The nanobody studied here covers a helical patch of antibiotic biosynthesis monooxygenase from Rhodobacterales, where polar and charged side chains lie among hydrophobic ones. Every structure and binding verdict below comes from computation, not experiment.

Target: MYSRIFTFCFQSLDAAKIGVGHLSTEIGGAIAQANIASLNILLHKEGKVTMVVRFDSLEDMNRFTQEQSRVLAGIQDVFKLREMTQNTAVSVYVFNREAATTIA

Starting nanobody: QVQLQESGGGLVQPGSSLRLSCAASGFTFKYFPMHWVRQAPGKGPEWVSIIGGLGFFKNYATSVKGRFSISRDNPSKTLYLQMNSLRPEDSAVYYCARGKGYFFDNGDSLEGIGYRGQGTQVTVSS

Predicted complex (target, then binder):
Amino acid sequence: MYSRIFTFCFQSLDAAKIGVGHLSTEIGGAIAQANIASLNILLHKEGKVTMVVRFDSLEDMNRFTQEQSRVLAGIQDVFKLREMTQNTAVSVYVFNREAATTIA
Amino acid sequence: QVQLQESGGGLVQPGSSLRLSCAASGFTFKYFPMHWVRQAPGKGPEWVSIIGGLGFFKNYATSVKGRFSISRDNPSKTLYLQMNSLRPEDSAVYYCARGKGYFFDNGDSLEGIGYRGQGTQVTVSS
């Protein structure tokens, strides 16, 4: 299991809230096509957003990174982020409560 | 105040193409995903398509996938729907709508979508 961890440092909390909307739509809307195991977008109080994407394979992670590069560049360009970083990690322990059947 | 004005509809023959436009004002257009929704006489509204605020994510109802193409021009605050290979069952009033700019919106439902304009009539008749 692999995780890619993105950190987006926006200019303000208000900008971050709008940025979460872009991430949720542009990346979250493509979940089925991207073959990702999970997507978590975390909003912090001071305009920082953490996005954790989990993959079953390194191949899926590399494909996602390549296909979503334009979205990430678009976020940087629109919001003039103070910082944007990404790191790769191995997921060594994952606990999820059984998710309720989601009705959109 | 959010305002949306649709245009580009008309009466066409089956197999024809049309391009719909939606002029947006009263909000920061580039911050919001946008939708097309249609409603035929005597039927409930049917979701047609979504485009993300950055313009990269796009999705379509199964009934129009492969024939319709959504796009946007953020500088001019304009949303488009290119409709190709039109069929009689595409006849409807077409509305654009602002999506959820703050929450997840994958475009597979009408939940949380509000129409603001009068719509534009598309009639496909032999």
């Amino acid at each position: 299991m692999y995780s890619r961890i993105f950190t987006f440092c926006f200019q303000s909390l208000d900008a971050a809230k709008i940025g979460v909307g872009h991430l949720s739509t542009e990346i979250g809307g493509a979940i089925a096509q991207a073959n990702i195991a999970s997507l978590n977008i975390l909003l912090h109080k001071e305009g920082k957003v953490t996005m954790v994407v989990r993959f079953d394979s390194l191949e899926d992670m590399n494909r996602f990174t390549q296909e979503q590069s334009r979205v990430l560049a678009g976020i940087q360009d629109v919001f003039k982020l103070r910082e944007m970083t990404q790191n790769t990690a191995v997921s060594v322990y994952v606990f999820n409560r059984e998710a309720a059947t989601t009705i959109a | 105040q959010v305002q949306l004005q649709e245009s580009g509809g008309g009466l066409v023959q089956p197999g024809s193409s049309l391009r719909l436009s939606c002029a947006a004002s009263g909000f920061t257009f580039k911050y919001f995903p946008m939708h097309w929704v249609r409603q035929a006489p005597g039927k409930g509204p049917e979701w047609v398509s979504i485009i993300g605020g950055l313009g990269f994510f796009k999705n379509y109802a199964t009934s129009v996938k492969g024939r319709f193409s959504i796009s946007r021009d953020n500088p001019s605050k304009t949303l488009y729907l290119q409709m190709n290979s039109l069929r009689p069952e595409d006849s409807a009033v077409y509305y654009c709508a602002r999506g959820k700019g703050y929450f997840f919106d994958n475009g597979d439902s009408l939940e949380g979508i509000g129409y603001r304009g009068q719509g534009t009539q598309v009639t496909v008749s032999s």

Numbering is sequential along each chain, not by antibody convention, and residues are the nanobody's unless marked as the target's. Each mutant is made from, and compared with, the incumbent, the best design so far.

Tyr31 in CDR1 rests against target Ile18 and His22. Is it correct that p.Tyr31Leu outperforms the starting design?

Result: Incorrect; it is predicted to underperform. No reliable pose emerges, but leucine may lack the ring's broad contact surface.

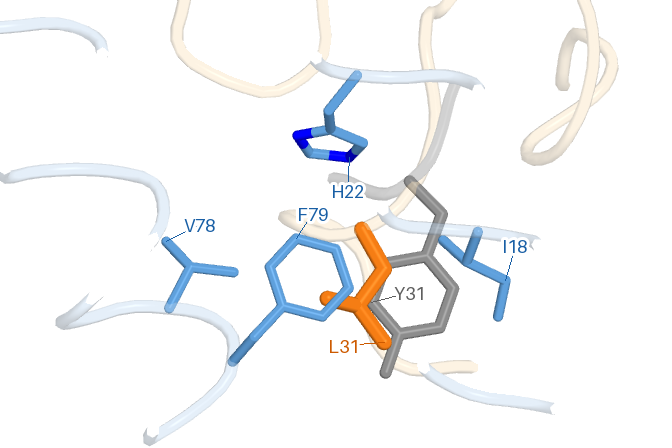
Position 31 in p.Tyr31Leu is shown near target Ile18 and His22, with the old side chain gray, the new one orange and target residues blue. Here and below, any dashes link polar atoms that lie close in one sampled model; the text counts only contacts that most of the models share.

Pro33 has no steady contact, Leu54 nestles among target His22, Glu26, Val71, Gly74 and Ile75, Phe57 covers target Thr25, Glu26 and Gly29, and Tyr102 meets target Lys17. If only improvements merit funding, does p.Pro33Gln/p.Leu54Lys/p.Phe57Thr/p.Tyr102Ile qualify?

Result: It doesn't; predicted binding goes down. The pose is uncertain. Putting charge into Leu54's largely hydrophobic niche may hurt, though no replacement is isolated.

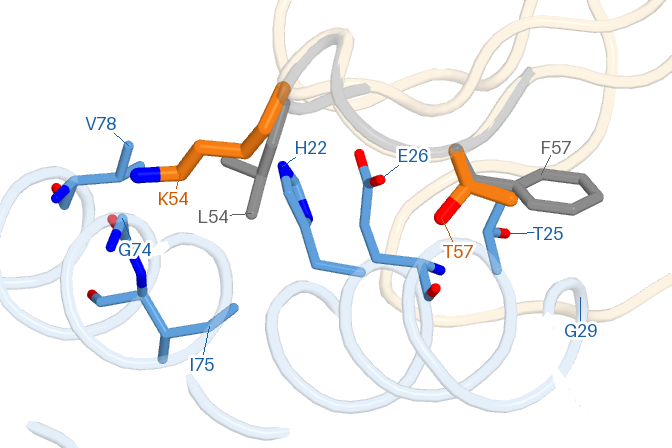
Overlaid on the incumbent's pose, p.Leu54Lys/p.Phe57Thr appears with target His22, Thr25, Glu26 and Ile75.

Gly55's backbone hydrogen-bonds to target Glu26, while Tyr102 touches target Lys17. What is the call on p.Gly55Ala/p.Tyr102Phe: keep, cut or indifferent?

Result: Cut; modelled binding worsens. Without a dependable structure, either a strained CDR2 turn or the missing hydroxyl could be responsible.

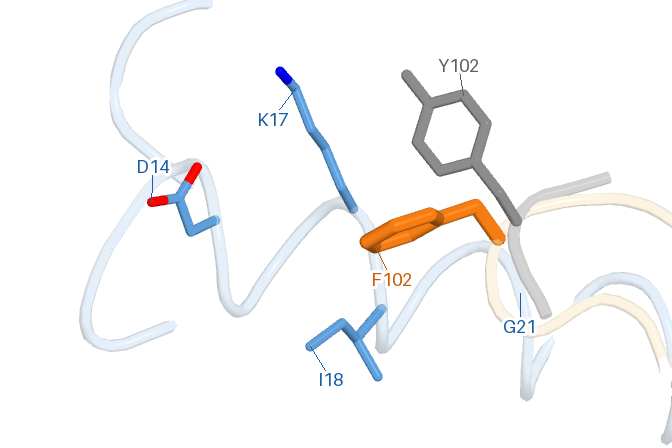
The p.Tyr102Phe replacement appears with target Lys17 and Ile18.

Phe56 lies against target Arg70 and Val71, its backbone bonded to target Glu26. Is it correct that p.Phe56Glu beats the incumbent?

Result: Incorrect; predicted performance is about on par, and the incumbent stays. The nanobody docks differently and Glu56 has no steady contact, so the tie does not show that glutamate fills the ring's role.

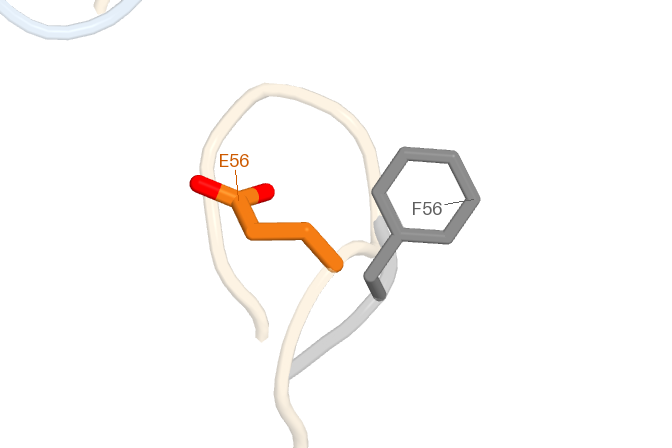
Here p.Phe56Glu is shown with the old binder laid onto the new pose and no target residue close enough to draw.

Gly53 in CDR2 makes a backbone hydrogen bond to target Glu26. Does p.Gly53Pro qualify as an improvement?

Result: It qualifies; predicted binding goes up, making this the incumbent. Pro53 presses against target His22, Thr25 and Glu26, although Phe104 leaves target Gly28. Proline probably adds contact surface while stiffening the loop.

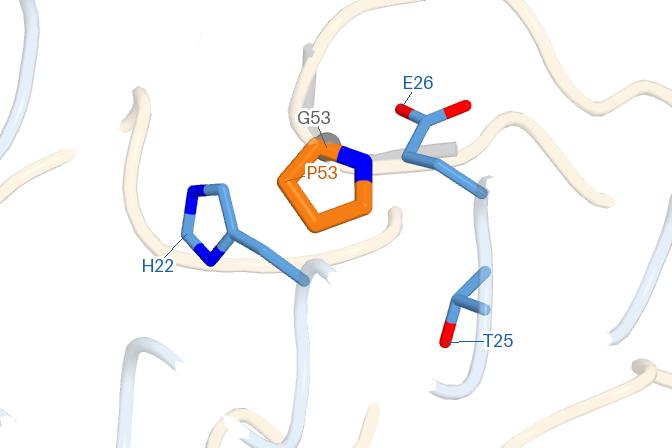
Target His22, Thr25 and Glu26 are drawn around p.Gly53Pro.

Tyr31 now touches target Ile18 and Val78. Is p.Tyr31Val one to keep, cut or shrug at?

Result: Cut; computed binding worsens sharply. No convincing pose forms, and valine is plausibly too short to span these hydrophobic residues.

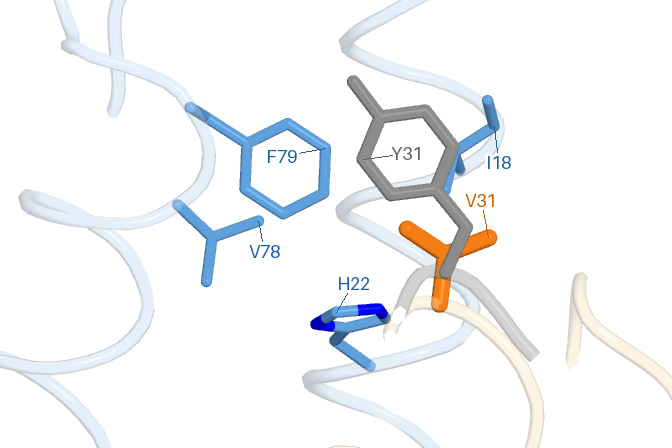
The view shows p.Tyr31Val with target Ile18 and Val78.

Pro53 contacts target His22, Thr25 and Glu26, and Tyr102 contacts target Lys17. Is it correct that p.Pro53Gly/p.Tyr102Phe outperforms the incumbent?

Result: Incorrect; it underperforms in the prediction. Its placement is unclear. Surrendering proline's packing is a likely cost, though Phe102 may contribute.

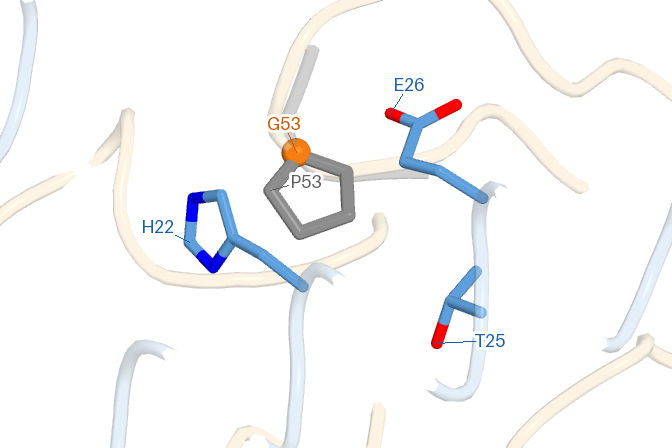
The p.Pro53Gly replacement is pictured with target His22, Thr25 and Glu26.

With Tyr31 leaning on target Ile18 and Val78, does p.Tyr31Met earn a place in a budget reserved for gains?

Result: It doesn't; predicted binding drops steeply, with no trustworthy pose. Leucine, valine and methionine all fall short, suggesting that hydrophobicity cannot substitute for tyrosine's ring or hydroxyl.

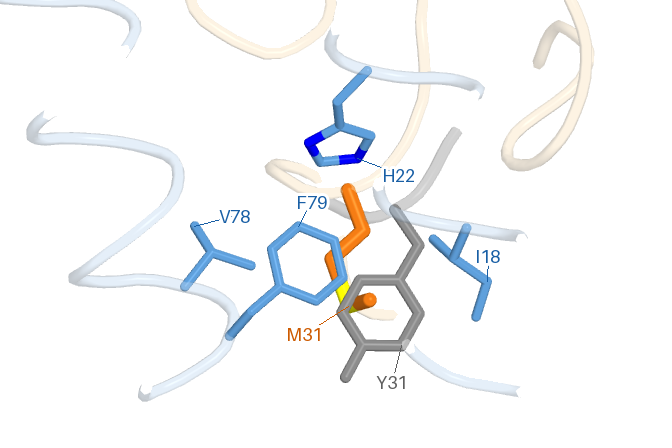
Target Ile18 and Val78 accompany p.Tyr31Met.

Phe56 sits against target Glu26, Arg70 and Val71, retaining its backbone bond. Keep, cut or indifferent for p.Phe56Asp?

Result: Cut; modelled binding is far worse. The pose is unresolved, but lost packing and repulsion from target Glu26 are plausible. Glutamate's earlier tie involves a different pose and no Pro53.

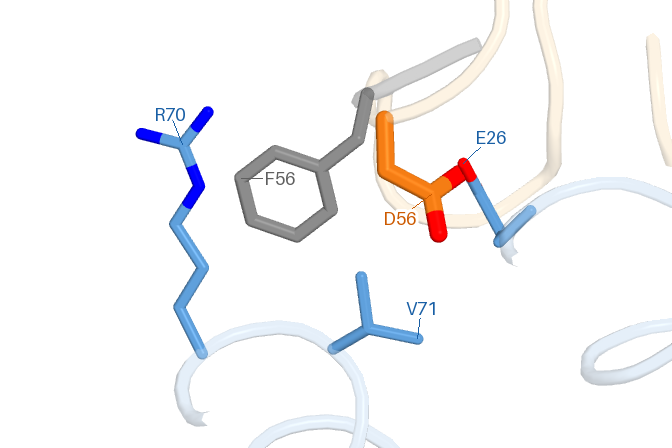
Laid onto the incumbent's pose, p.Phe56Asp appears with target Glu26, Arg70 and Val71.

Phe57 covers target Thr25, Glu26 and Gly29, and Phe104 in CDR3 meets target Ser24. Is it correct that p.Phe57Tyr/p.Phe104Gly does better?

Result: Correct; it is predicted to outperform the incumbent and succeeds it. Tyr57 holds target Glu26 and Gly29, while Gly104 only grazes target Ser24. These contacts do not explain the gain.

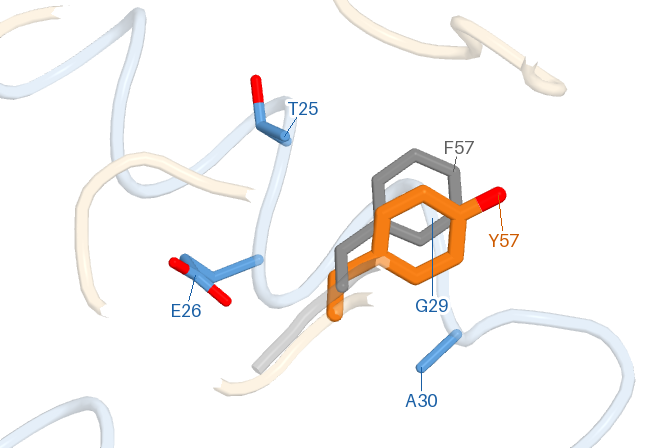
The p.Phe57Tyr replacement is shown beside target Thr25, Glu26 and Gly29.

Pro53 rests on target His22, Thr25 and Glu26, whereas Phe103 just brushes target Ser24. Does p.Pro53Ala/p.Phe103Gly qualify as a gain?

Result: It doesn't; computed binding falls greatly. No credible pose results. Losing proline's rigidity would fit the earlier mutants, but these replacements are not separated.

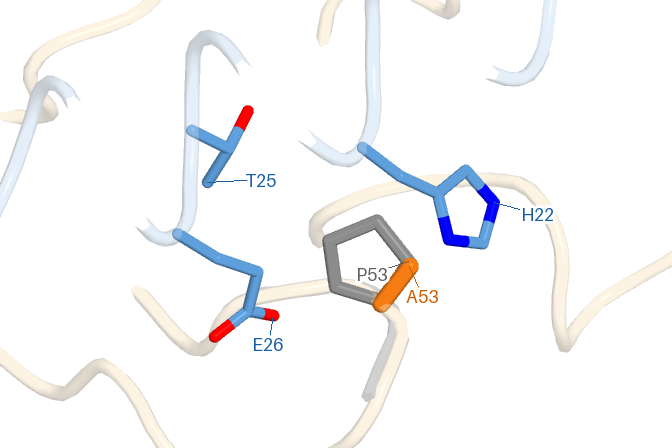
Target His22, Thr25 and Glu26 frame p.Pro53Ala.

Tyr57 touches target Glu26 and Gly29, and Asn106 has no lasting contact. What is the call on p.Tyr57Phe/p.Asn106Gly?

Result: Cut; predicted binding worsens. Phe57 keeps those contacts and Gly106 stays unengaged, while Tyr102 gains target Ser24 and Phe103 gains target Lys17 and Leu43. The contacts leave the decline unexplained.

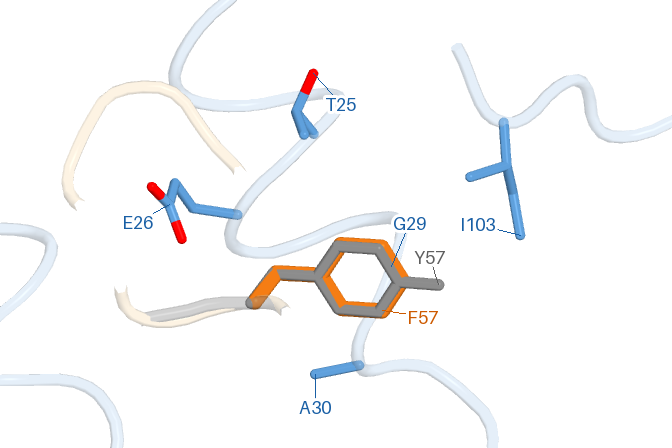
This view shows p.Tyr57Phe with target Glu26 and Gly29.

Tyr57 still meets target Glu26 and Gly29, Phe103 skims target Ser24, and Gly99 and Gly107 lack steady contacts. Is it correct that p.Tyr57Phe/p.Gly99Ser/p.Phe103Gly/p.Gly107Leu outperforms the incumbent?

Result: Correct; predicted binding improves, and all four replacements carry forward. Phe57 adds target Thr25 and Ala30, and Leu107 reaches target Thr25. Gly103 touches only lightly, and Ser99 stays unengaged. Tyr102 now meets target Ile18, and Gly104's backbone bonds to target Ser24. CDR3 may seat better, though no single replacement can claim the credit.

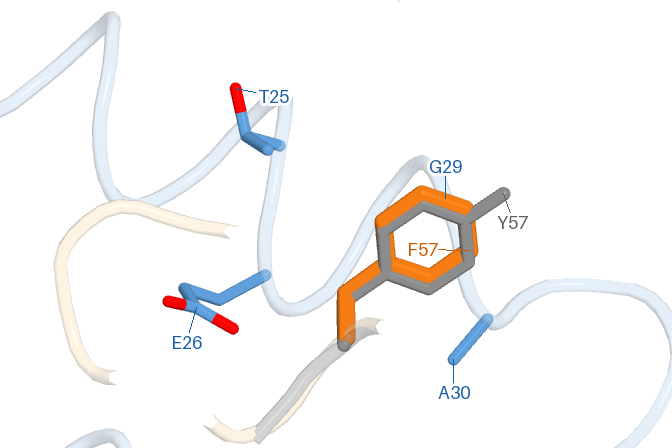
Target Thr25, Glu26, Gly29 and Ala30 are drawn with p.Tyr57Phe.

Asp105 in CDR3 has no stable partner on the target. Does p.Asp105Phe qualify for a budget limited to improvements?

Result: It doesn't; predicted binding is essentially flat. Phe105 finds no partner either, so its ring probably adds little. Pro33 gains contact with target Thr25, while Gly104 loses its bond to target Ser24.

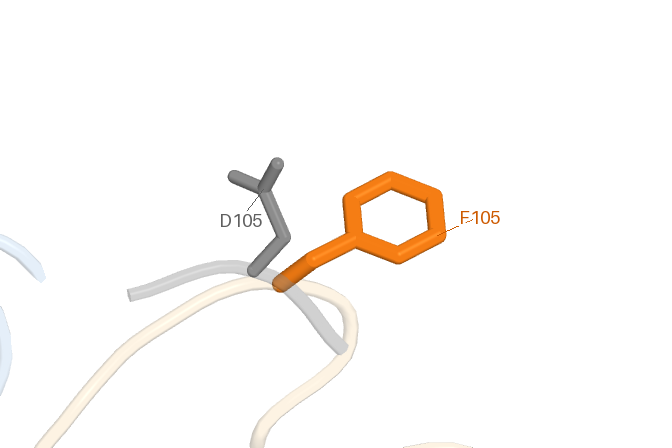
The p.Asp105Phe replacement has no target residue near enough to draw.

Leu54 lies among target His22, Glu26, Val71, Gly74 and Ile75, and Leu107 touches target Thr25. Keep, cut or indifferent for p.Leu54Gln/p.Leu107His?

Result: Cut; modelled binding worsens. Gln54 hydrogen-bonds to target His22 and the backbone of target Val71 but loses target Ile75, and His107 makes only glancing contact. Among other shifts, Lys30's backbone bond to target His22 disappears. The new polar bonds apparently fail to repay lost hydrophobic packing.

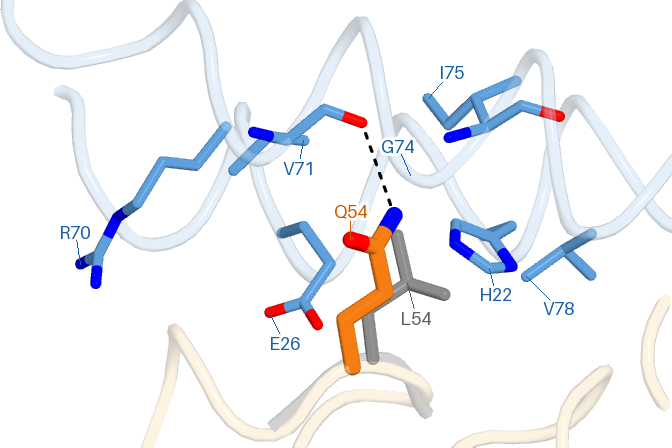
Here p.Leu54Gln appears with target His22, Glu26, Val71 and Ile75.

Phe57 spans target Thr25, Glu26, Gly29 and Ala30, and Tyr102 rests on target Ile18. Is it correct that p.Phe57Gln/p.Tyr102Asp beats the incumbent?

Result: Incorrect; it is predicted to underperform badly. No reliable pose emerges. Exchanging both rings for polar side chains probably strips packing from CDR2 and CDR3.

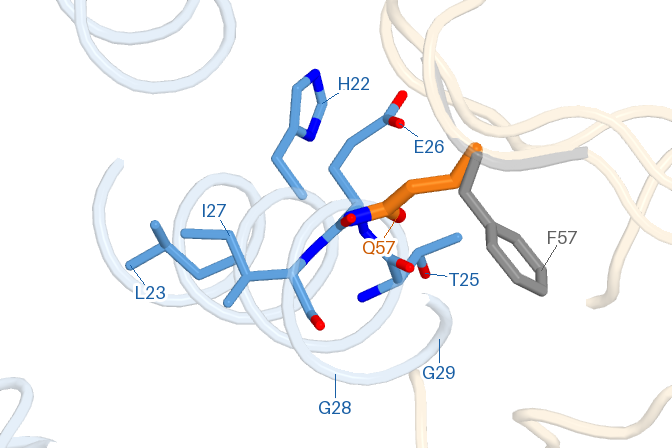
Superimposed on the incumbent's pose, p.Phe57Gln is shown with target Thr25, Glu26 and Gly29.

Pro33 grazes target Thr25, and Gly104's backbone bonds to target Ser24. Does p.Pro33Asn/p.Gly104Leu qualify as an advance?

Result: It doesn't; computed binding is about level. Asn33 touches and hydrogen-bonds to target Thr25, while Leu104 trades the bond to target Ser24 for packing. Gain and loss may cancel.

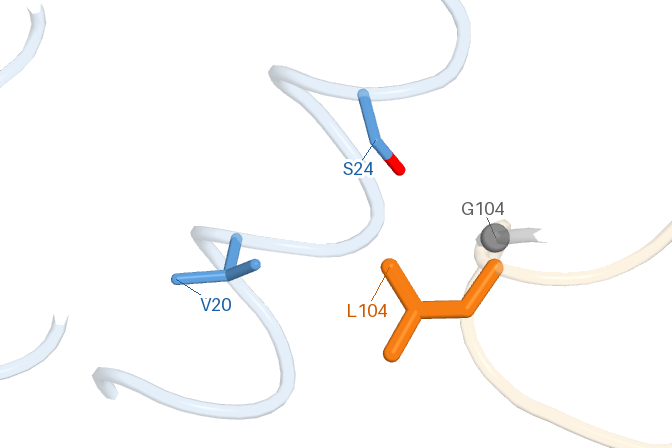
Target Val20 and Ser24 are pictured beside p.Gly104Leu.

Pro53 sits against target His22, Thr25 and Glu26, with Gly104 bonded to target Ser24. What is the call on p.Pro53Gly/p.Gly104Phe?

Result: Cut; predicted binding worsens greatly. Gly53 offers only a backbone bond to target Glu26, and Phe104 exchanges its position's bond for contact with target Val20, Gly21 and Ser24. Losing proline likely hurts, and bulk at 104 may add to the cost.

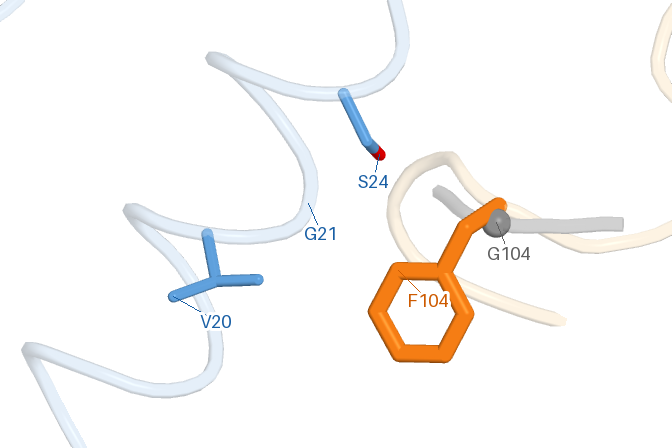
The p.Gly104Phe replacement appears with target Val20, Gly21 and Ser24.

The best design is p.Gly53Pro/p.Gly99Ser/p.Phe103Gly/p.Phe104Gly/p.Gly107Leu relative to the start. It is predicted to bind far better than the starting nanobody, with moderate confidence in the modelled interface.

Final nanobody: QVQLQESGGGLVQPGSSLRLSCAASGFTFKYFPMHWVRQAPGKGPEWVSIIGPLGFFKNYATSVKGRFSISRDNPSKTLYLQMNSLRPEDSAVYYCARSKGYGGDNLDSLEGIGYRGQGTQVTVSS

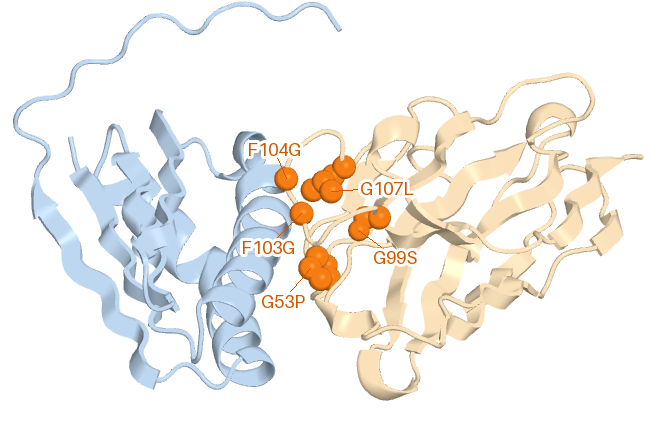
The whole complex shows the target in pale blue and the nanobody in pale orange, with side chains that differ from the start as orange spheres.

The predictions favor a CDR2 built around target Glu26, which hydrogen-bonds to the backbone of nanobody residues 54 to 57. That loop does best with rigid proline at 53, hydrophobic leucine at 54, glycine at 55 and aromatic rings at 56 and 57. Tyrosines at 31 and 102 cover target Ile18. In CDR3, glycines at 103 and 104 and leucine at 107 suit the surface around target Ser24 and Thr25. Of these preferences, only those at 31, 53 and 56 rest on single replacements.

The predictions disfavor removing Pro53, putting non-aromatic hydrophobic residues at 31 or aspartate at 56, and combinations that put charged or non-aromatic polar side chains at 54 or 57. Extra contacts or hydrogen bonds alone do not ensure better predicted binding.